Designing a minibinder against translation initiation factor IF-3

The target was translation initiation factor IF-3 from Bacillota, possibly just one domain of it.

Target sequence: MAFCCPILFYIWRKTTIKELQTNNQIRDREVRLISADGAQMGVMSSRDAQKIADDQGLDLVKISPNVDPPVCKIMDYGKFRYEQQKKEKEARKNQHIVELKEVYLSATIDVGDLTRLAKQAKKFIDDGNKVKASIRLKGRQQAHPEIAMDVIKEFIKLVGEDVAIEKAPIQEGRNIFVIFAPNAKK

Starting binder sequence: SSAAELAPMLMEINAEQAKKILEARKQGKLSEKEAKEALEELFEQMKIQFNIIESIAEQEEEREKEKHHQ

In silico complex, binder last:
Amino acid sequence: MAFCCPILFYIWRKTTIKELQTNNQIRDREVRLISADGAQMGVMSSRDAQKIADDQGLDLVKISPNVDPPVCKIMDYGKFRYEQQKKEKEARKNQHIVELKEVYLSATIDVGDLTRLAKQAKKFIDDGNKVKASIRLKGRQQAHPEIAMDVIKEFIKLVGEDVAIEKAPIQEGRNIFVIFAPNAKK
Amino acid sequence: SSAAELAPMLMEINAEQAKKILEARKQGKLSEKEAKEALEELFEQMKIQFNIIESIAEQEEEREKEKHHQ
Repeated sequence: MAFCCPILFYIWRKTTIKELQTNNQIRDREVRLISADGAQMGVMSSRDAQKIADDQGLDLVKISPNVDPPVCKIMDYGKFRYEQQKKEKEARKNQHIVELKEVYLSATIDVGDLTRLAKQAKKFIDDGNKVKASIRLKGRQQAHPEIAMDVIKEFIKLVGEDVAIEKAPIQEGRNIFVIFAPNAKK
Repeated sequence: SSAAELAPMLMEINAEQAKKILEARKQGKLSEKEAKEALEELFEQMKIQFNIIESIAEQEEEREKEKHHQ
């Protein structure tokens, strides 16, 4: 799976459940054993711990690998993995992901188009997203960035002065932009 | 209860591992990237452990409710 943008990488990490070492993957000589119901059974050989798990028809699962001896618990690992994957899927369905929506303006934009884009930006903000409104200076416009800054300021007024601004209007090279914060759901 | 006894033991182990990672970084035995990766791994293990503890606690609560509904 290629990770060519940050949002795809973030989603991929959120859906990946780390697998634990189980049964014959456990090569340690001794383990600290936790029973199926959570009782601490003390330190014993990994072979003895495996036999206890086998006698119960369950798995030996290493839950704390970075300590000596490692901590292992007896459980039905397949059921545990299934339940964890189910919980992760439900959490993702209910998660609202804040996106950065971009609105492109021009230094020469007319009032009608500016008003229309401001309404669009307000809708994105009300839906719980950030909005970046930007102007790229072209040609001779670079000599007069104040004109584009004035457009951005008028855009802010049209979006609504009640909307929070995460990043005030700023010039970075040929781009002048502002970032609006998402609106909190009431 | 088993959950109440297990949770502090695992938290102490996790805290000691975090300390070792940070000390190794200070001593130059781990790079900044290696230390970050080790801490991320530790946090993933902690999430799994908390899910296990929660499951034990839920099972203990269900057994207690059944005693009062007899």

However plausible they may seem, all the structures and binding effects here were computed, not measured.

We began with Ile48Val, in the binder's second helix, and predicted affinity stayed level with the starting design, our initial reference. Isoleucine had rested against the target's Leu20 and Phe80. Valine, one carbon shorter, kept both and also touched target Ile17, while binder Gln49 gained a hydrogen bond to target Ser64. Either branched side chain seemed to suit this hydrophobic patch, and we kept isoleucine.

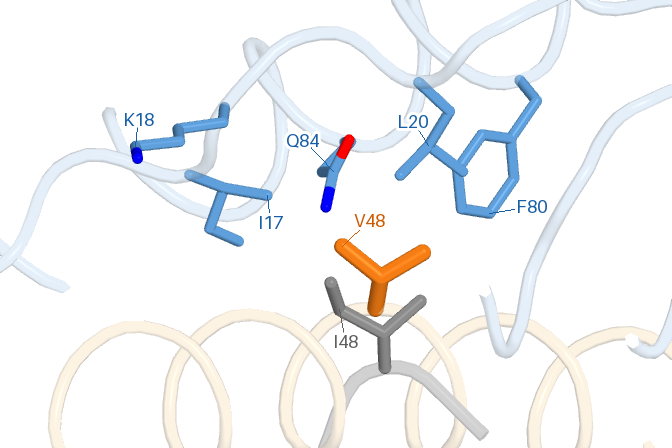
Ile48Val among target Ile17, Lys18, Leu20, Phe80 and Gln84, with the old side chain in gray, the new one in orange and the target's residues in blue. Only one of the repeated predictions is pictured each time, with dashes for its possible hydrogen bonds; a bond that most other predictions lack is treated as absent in the text.

The next candidate carried Ser2Asn, at the start of the first helix, and it came out ahead in the prediction. Serine had simply leaned on Gly38 in a target loop. Asparagine kept that contact, extended to Ala39 and formed a hydrogen bond with the backbone of Asp37, so its extra reach probably gave a closer fit to the loop. Farther away, binder Phe43 met target Trp12, binder Lys47 bonded to the backbone of target Thr15, and binder Ile48 reached target Ile17. Those changes may also have helped. This candidate became the reference.

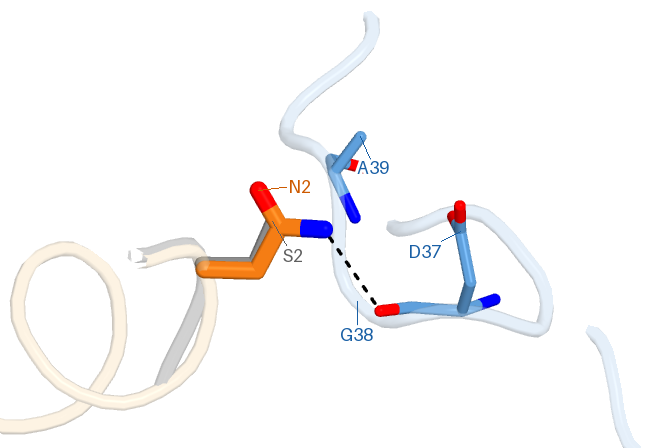
Ser2Asn beside target Asp37, Gly38 and Ala39, with the old binder laid onto the new pose.

With Leu22Glu, farther along the first helix, the modelled interface neither improved nor deteriorated. Trading a hydrophobic side chain for a charged one is a big chemical change, but neither made lasting contact with the target. The reference stood.

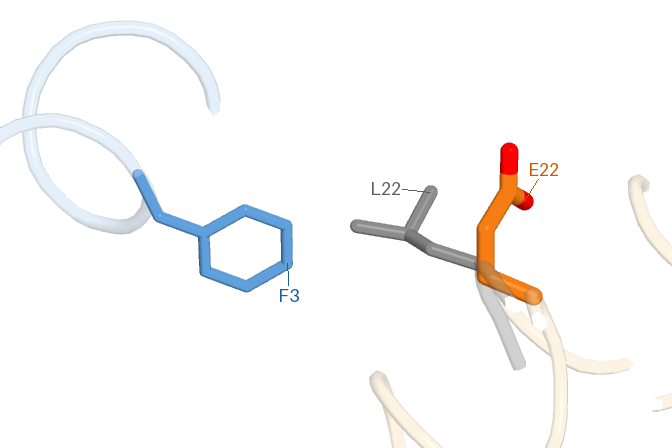
Leu22Glu, shown with target Phe3.

Then came Arg63Val, near the end of the second helix, which left predicted affinity about where it was. Arginine had only grazed the target's Asp37, and valine had no stable partner. Those opposite charges had apparently contributed little. Binder Gln17 also lost its hydrogen bond to the backbone of target Asn66, at no evident cost. We did not take the mutation forward.

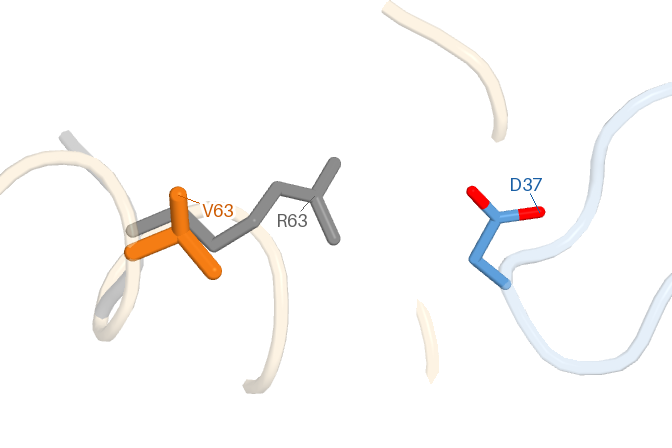
Arg63Val near target Asp37.

Leu22Val returned us to the first helix, and the candidate was about as likely to bind as the reference, by the model. Like leucine and glutamate, valine found no consistent contact with the target. The position appeared to lie outside the working interface, and leucine stayed.

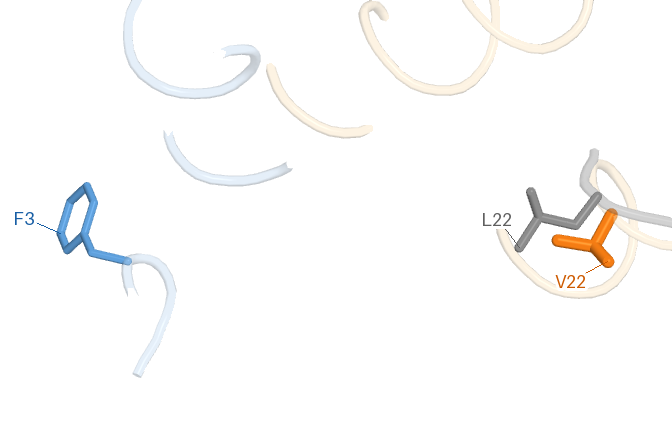
Leu22Val, shown with target Phe3.

Asn51Val, in the second helix, finished even with the reference in the prediction. In that reference, asparagine only brushed the target's Ile17 and Gln84, whereas valine settled against Phe80 and Gln84. A nonpolar group beside an aromatic ring makes chemical sense. However, binder Phe43 left target Trp12, and binder Lys47 lost its bond to the backbone of target Thr15. Gains and losses may have cancelled, and we retained asparagine.

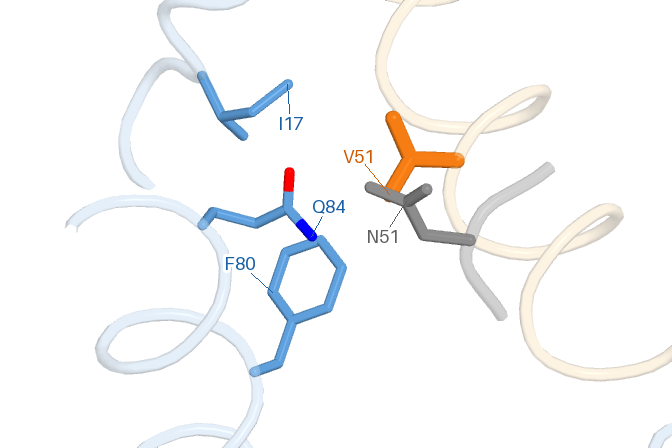
Asn51Val with target Ile17, Phe80 and Gln84.

Next we looked at Gln17Tyr, in the first helix, and predicted affinity rose. Glutamine had lain against the target's Asn66 and hydrogen-bonded to its backbone. Tyrosine gave up the bond but kept the packing, perhaps because a broad, rigid ring covers that loop well. Meanwhile, binder Met9 gained contact with target Val71, and binder Gln45 formed its own hydrogen bond to Asn66, although the backbone of binder Glu5 lost one to target Gln40. The benefit may therefore have come partly from neighbours settling differently. The new reference carried both Asn2 and Tyr17.

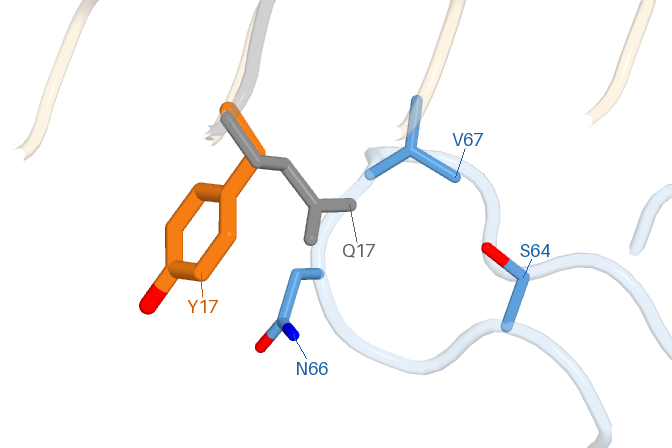
Gln17Tyr beside target Ser64, Asn66 and Val67.

Ile48Val was then tried on this background, and predicted affinity again held steady. This time the shorter side chain let go of the target's Ile17 while keeping Leu20 and Phe80, and binder Asn51 came into contact with Phe80 too. The contact with Ile17 had now gone both ways without changing the outcome, which suggested it mattered little. Ile48 remained.

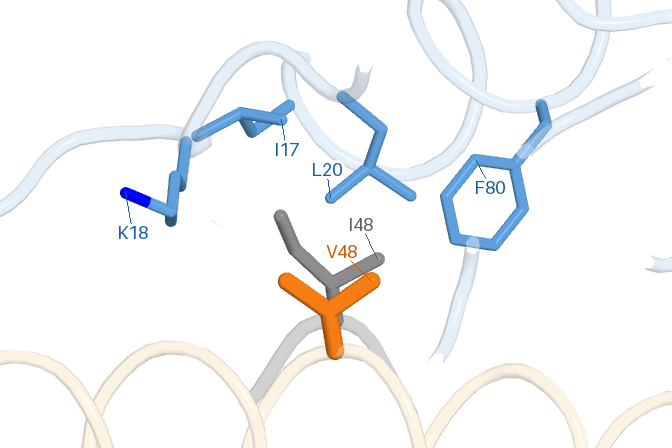
Ile48Val among target Ile17, Lys18, Leu20 and Phe80.

One residue along, Gln49Glu made no clear difference to the predicted binding. Glutamine had made a hydrogen bond to the backbone of the target's Ile63. Glutamate has nearly the same shape but, when charged, no side-chain hydrogen to donate, and it only skimmed Ile63 and Ser64. Binder Gln45 switched its bond from target Asn66 to that same Ile63 backbone, possibly making up the loss. Binder Met9 also picked up target Gln40, and binder Glu44 left target Thr15. The reference was unchanged.

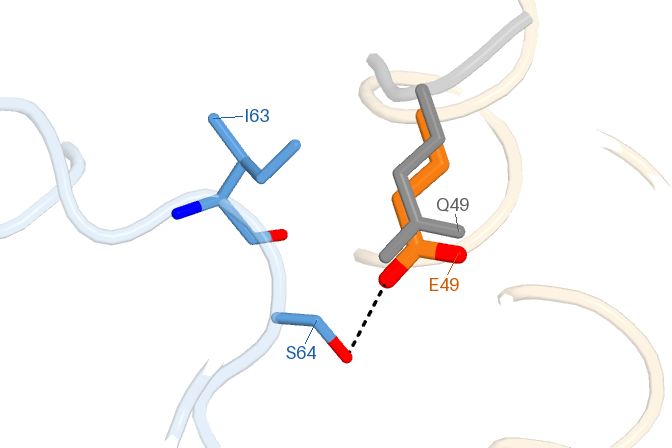
Gln49Glu next to target Ile63 and Ser64.

The candidate with Phe50Met, also in the second helix, came out neither ahead nor behind in the prediction. Neither the ring nor the flexible chain that replaced it engaged the target in any sustained way, and the contact between binder Glu44 and target Thr15 lapsed without apparent harm. We kept phenylalanine.

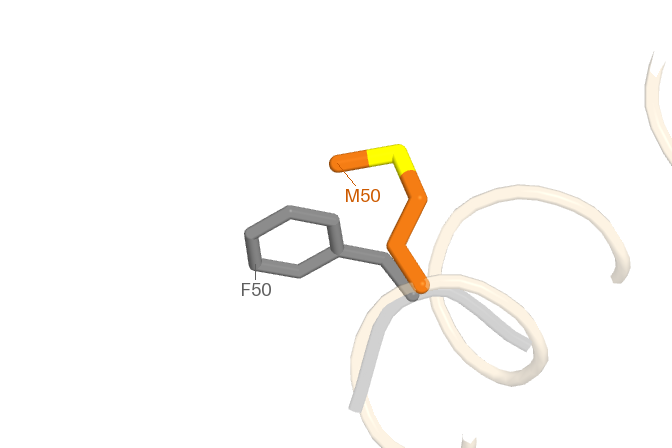
Phe50Met, with no target residue close enough to be drawn.

Back at the start of the first helix, Asn2Tyr gave much the same predicted affinity as the reference. Tyrosine lost the hydrogen bond to the target's Asp37 backbone and instead lay across Asp37, Gly38 and Ala39. The binder shifted its pose, and its Glu44 slipped off target Thr15. So the hydrogen bond looked replaceable. What asparagine and tyrosine shared, and serine lacked, was contact extending to Ala39, which hinted that covering the loop was the useful feature. Asn2 stayed.

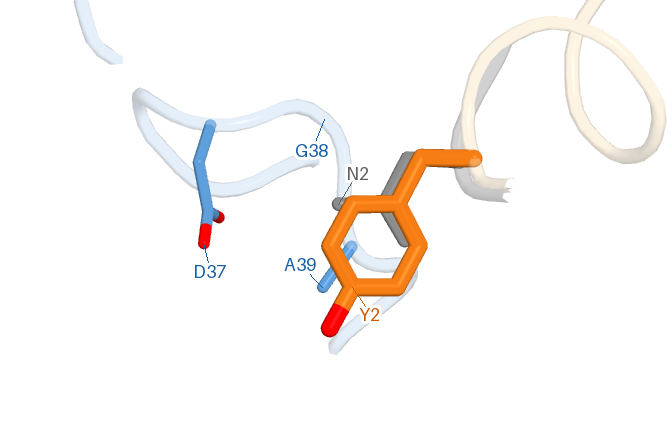
Asn2Tyr against target Asp37, Gly38 and Ala39, with the old binder laid onto the new pose.

Glu5Arg reversed a charge in the first helix, and the modelled interface was about as good as before. Both long side chains made only glancing contact with the target's uncharged Gln40, so there was probably little to favor one charge over the other. Binder Asn51 gained contact with target Phe80, but the mutation was not adopted.

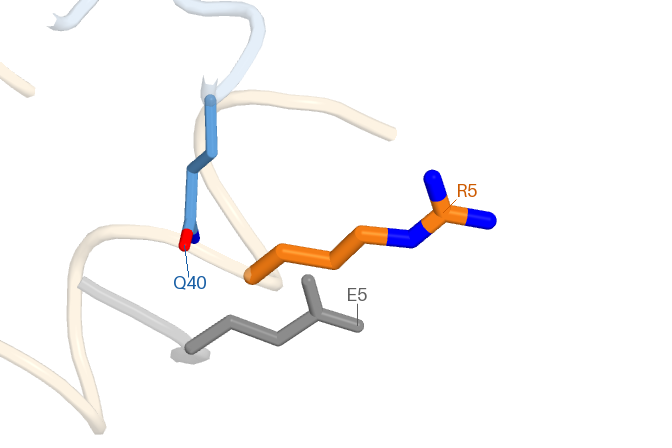
Glu5Arg near target Gln40.

With Phe43Met, in the second helix, the candidate was no more or less likely to bind, by the model. Phenylalanine had sat against Leu8 and Ile11, on a helix near the target's N-terminus. Methionine held on to neither, and binder Glu44 lost target Thr15. We might have expected a penalty for giving up hydrophobic packing, so this patch may have been peripheral. We left Phe43 in place.

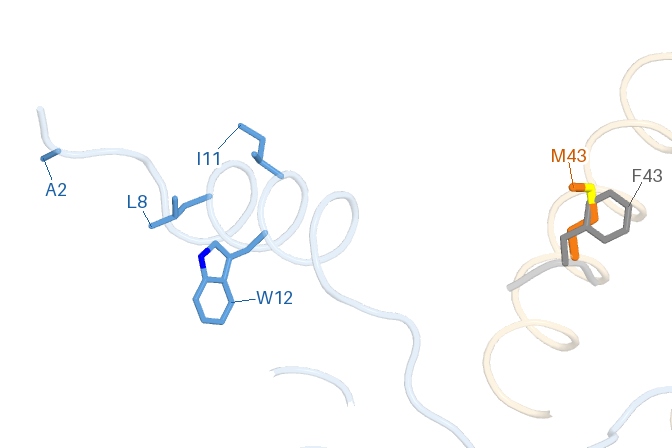
Phe43Met with target Ala2, Leu8, Ile11 and Trp12.

Ile48Met followed, and predicted affinity hardly moved. Isoleucine had touched the target's Ile17, Leu20 and Phe80, while the longer, unbranched methionine lay against Lys18 and Leu20. Only Leu20 was a partner for every side chain tried here. The site seemed to accept hydrophobic residues of several shapes, and the reference kept its isoleucine.

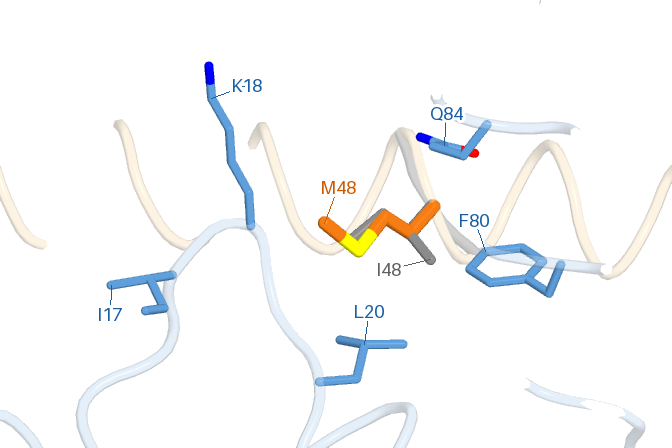
Ile48Met among target Ile17, Lys18, Leu20, Phe80 and Gln84, with the old binder laid onto the new pose.

Farther down the second helix we tried Ile56Lys, and predicted affinity fell sharply. Isoleucine had nestled against the target's Gly38 and Lys73. Lysine lost both and touched Asp37 instead, and the pose shifted. A likely reading is that a compact hydrophobic group fits against glycine and the hydrocarbon stem of Lys73, whereas a second positive charge is unwelcome there.

The disturbance spread along the binder. Asn2 lost its bond to the backbone of target Asp37, Glu44 left target Thr15, and Glu54 lost its salt bridge with target Lys87. New contacts from binder Leu10, Ile48 and Asn51, to target Ile63, Lys18 and Phe80 respectively, did not compensate. We held on to the reference.

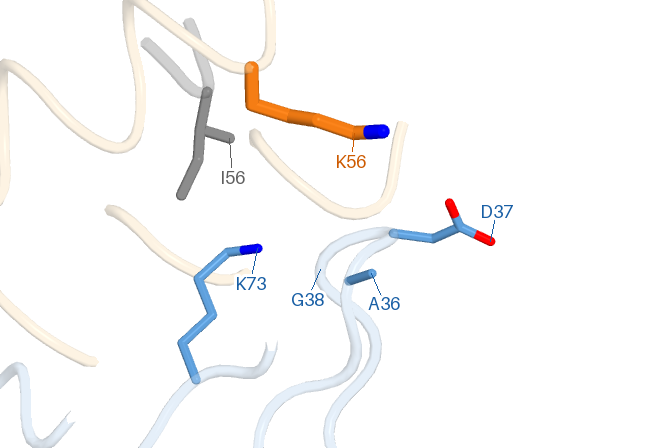
Ile56Lys with target Ala36, Asp37, Gly38 and Lys73.

Glu44Tyr, also in the second helix, drew level with the reference in the prediction. Glutamate had touched the target's Thr15 and Lys18. Tyrosine spread along the loop from Thr15 through Lys18 and added a hydrogen bond to the Lys18 backbone, but binder Ile48 came away from target Leu20. That loss may have offset the wider coverage, and Glu44 was retained.

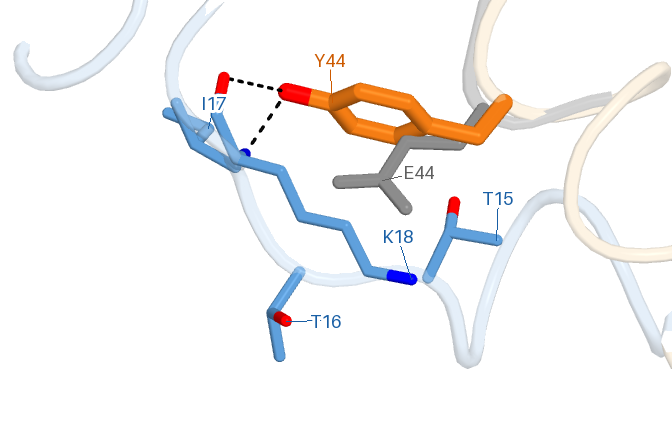
Glu44Tyr along target Thr15, Thr16, Ile17 and Lys18.

With Gln49Tyr, the modelled interface deteriorated. Tyrosine bonded to the target's Ser64 in place of the Ile63 backbone. On the binder, Glu44 lost target Thr15, Gln45 lost its bond to target Asn66, and Ile48 left target Phe80. In exchange, binder Glu5 and Leu6 engaged target Gln40, and binder Glu41 bonded to Asn66. Glutamate at position 49 had also given up the Ile63 bond, without penalty, so that loss alone could not explain the result. Perhaps the bulky ring fitted poorly, and this time Gln45 did not take over the bond. The reference stood.

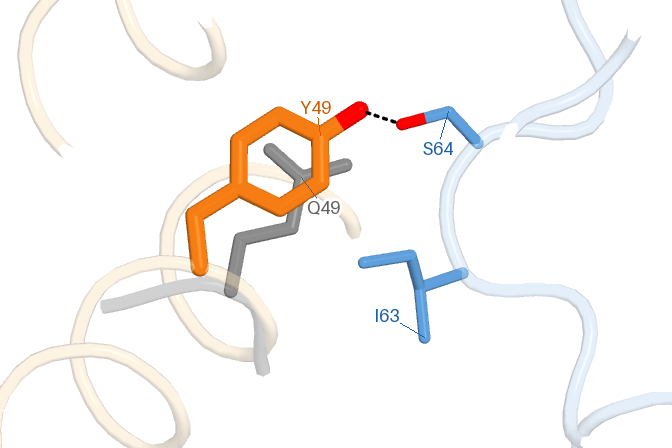
Gln49Tyr next to target Ile63 and Ser64.

The best design overall therefore carried just Ser2Asn and Gln17Tyr. It came out far ahead of the starting design in the prediction, with a confidently modelled interface.

Final binder sequence: SNAAELAPMLMEINAEYAKKILEARKQGKLSEKEAKEALEELFEQMKIQFNIIESIAEQEEEREKEKHHQ

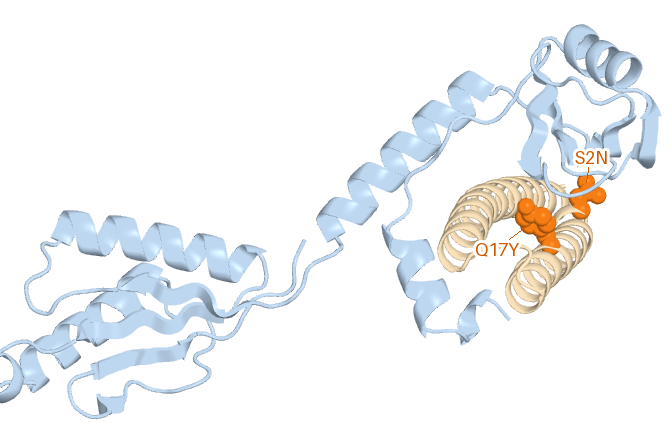
The whole final complex, with the target in pale blue, the binder in pale orange and the side chains that differ from the start as orange spheres.

So what did this target want from a binder? The predictions favored a hydrophobic centre on the second helix, with binder Ile56 against target Gly38 and Lys73, and a nonpolar residue at position 48 beside target Leu20, where isoleucine, valine and methionine all served. Between them, binder Ile52 contacted target Ile63, Lys73, Met75 and Phe80. On the first helix, binder Leu6 met target Ile34, Met9 met Arg32 and Val71, and Ile13 met Val67. Those positions were never varied, so their importance was inferred from structure alone, as was that of the salt bridges from binder Glu41 and Glu54 to target Lys18 and Lys87.

The predicted gains came where the first helix met target loops. The model favored asparagine, or equally tyrosine, at binder position 2 to cover target Asp37 to Ala39, and tyrosine at position 17 against target Asn66. At position 49 it preferred a slender polar side chain such as glutamine near the target's Ile63 backbone. The substitutions at binder positions 5, 22, 43, 44, 50, 51 and 63 offered no predicted gain, even when they added contacts. What the predictions argued against was a bulky ring at position 49 and, above all, a positively charged lysine in place of the hydrophobic side chain at position 56.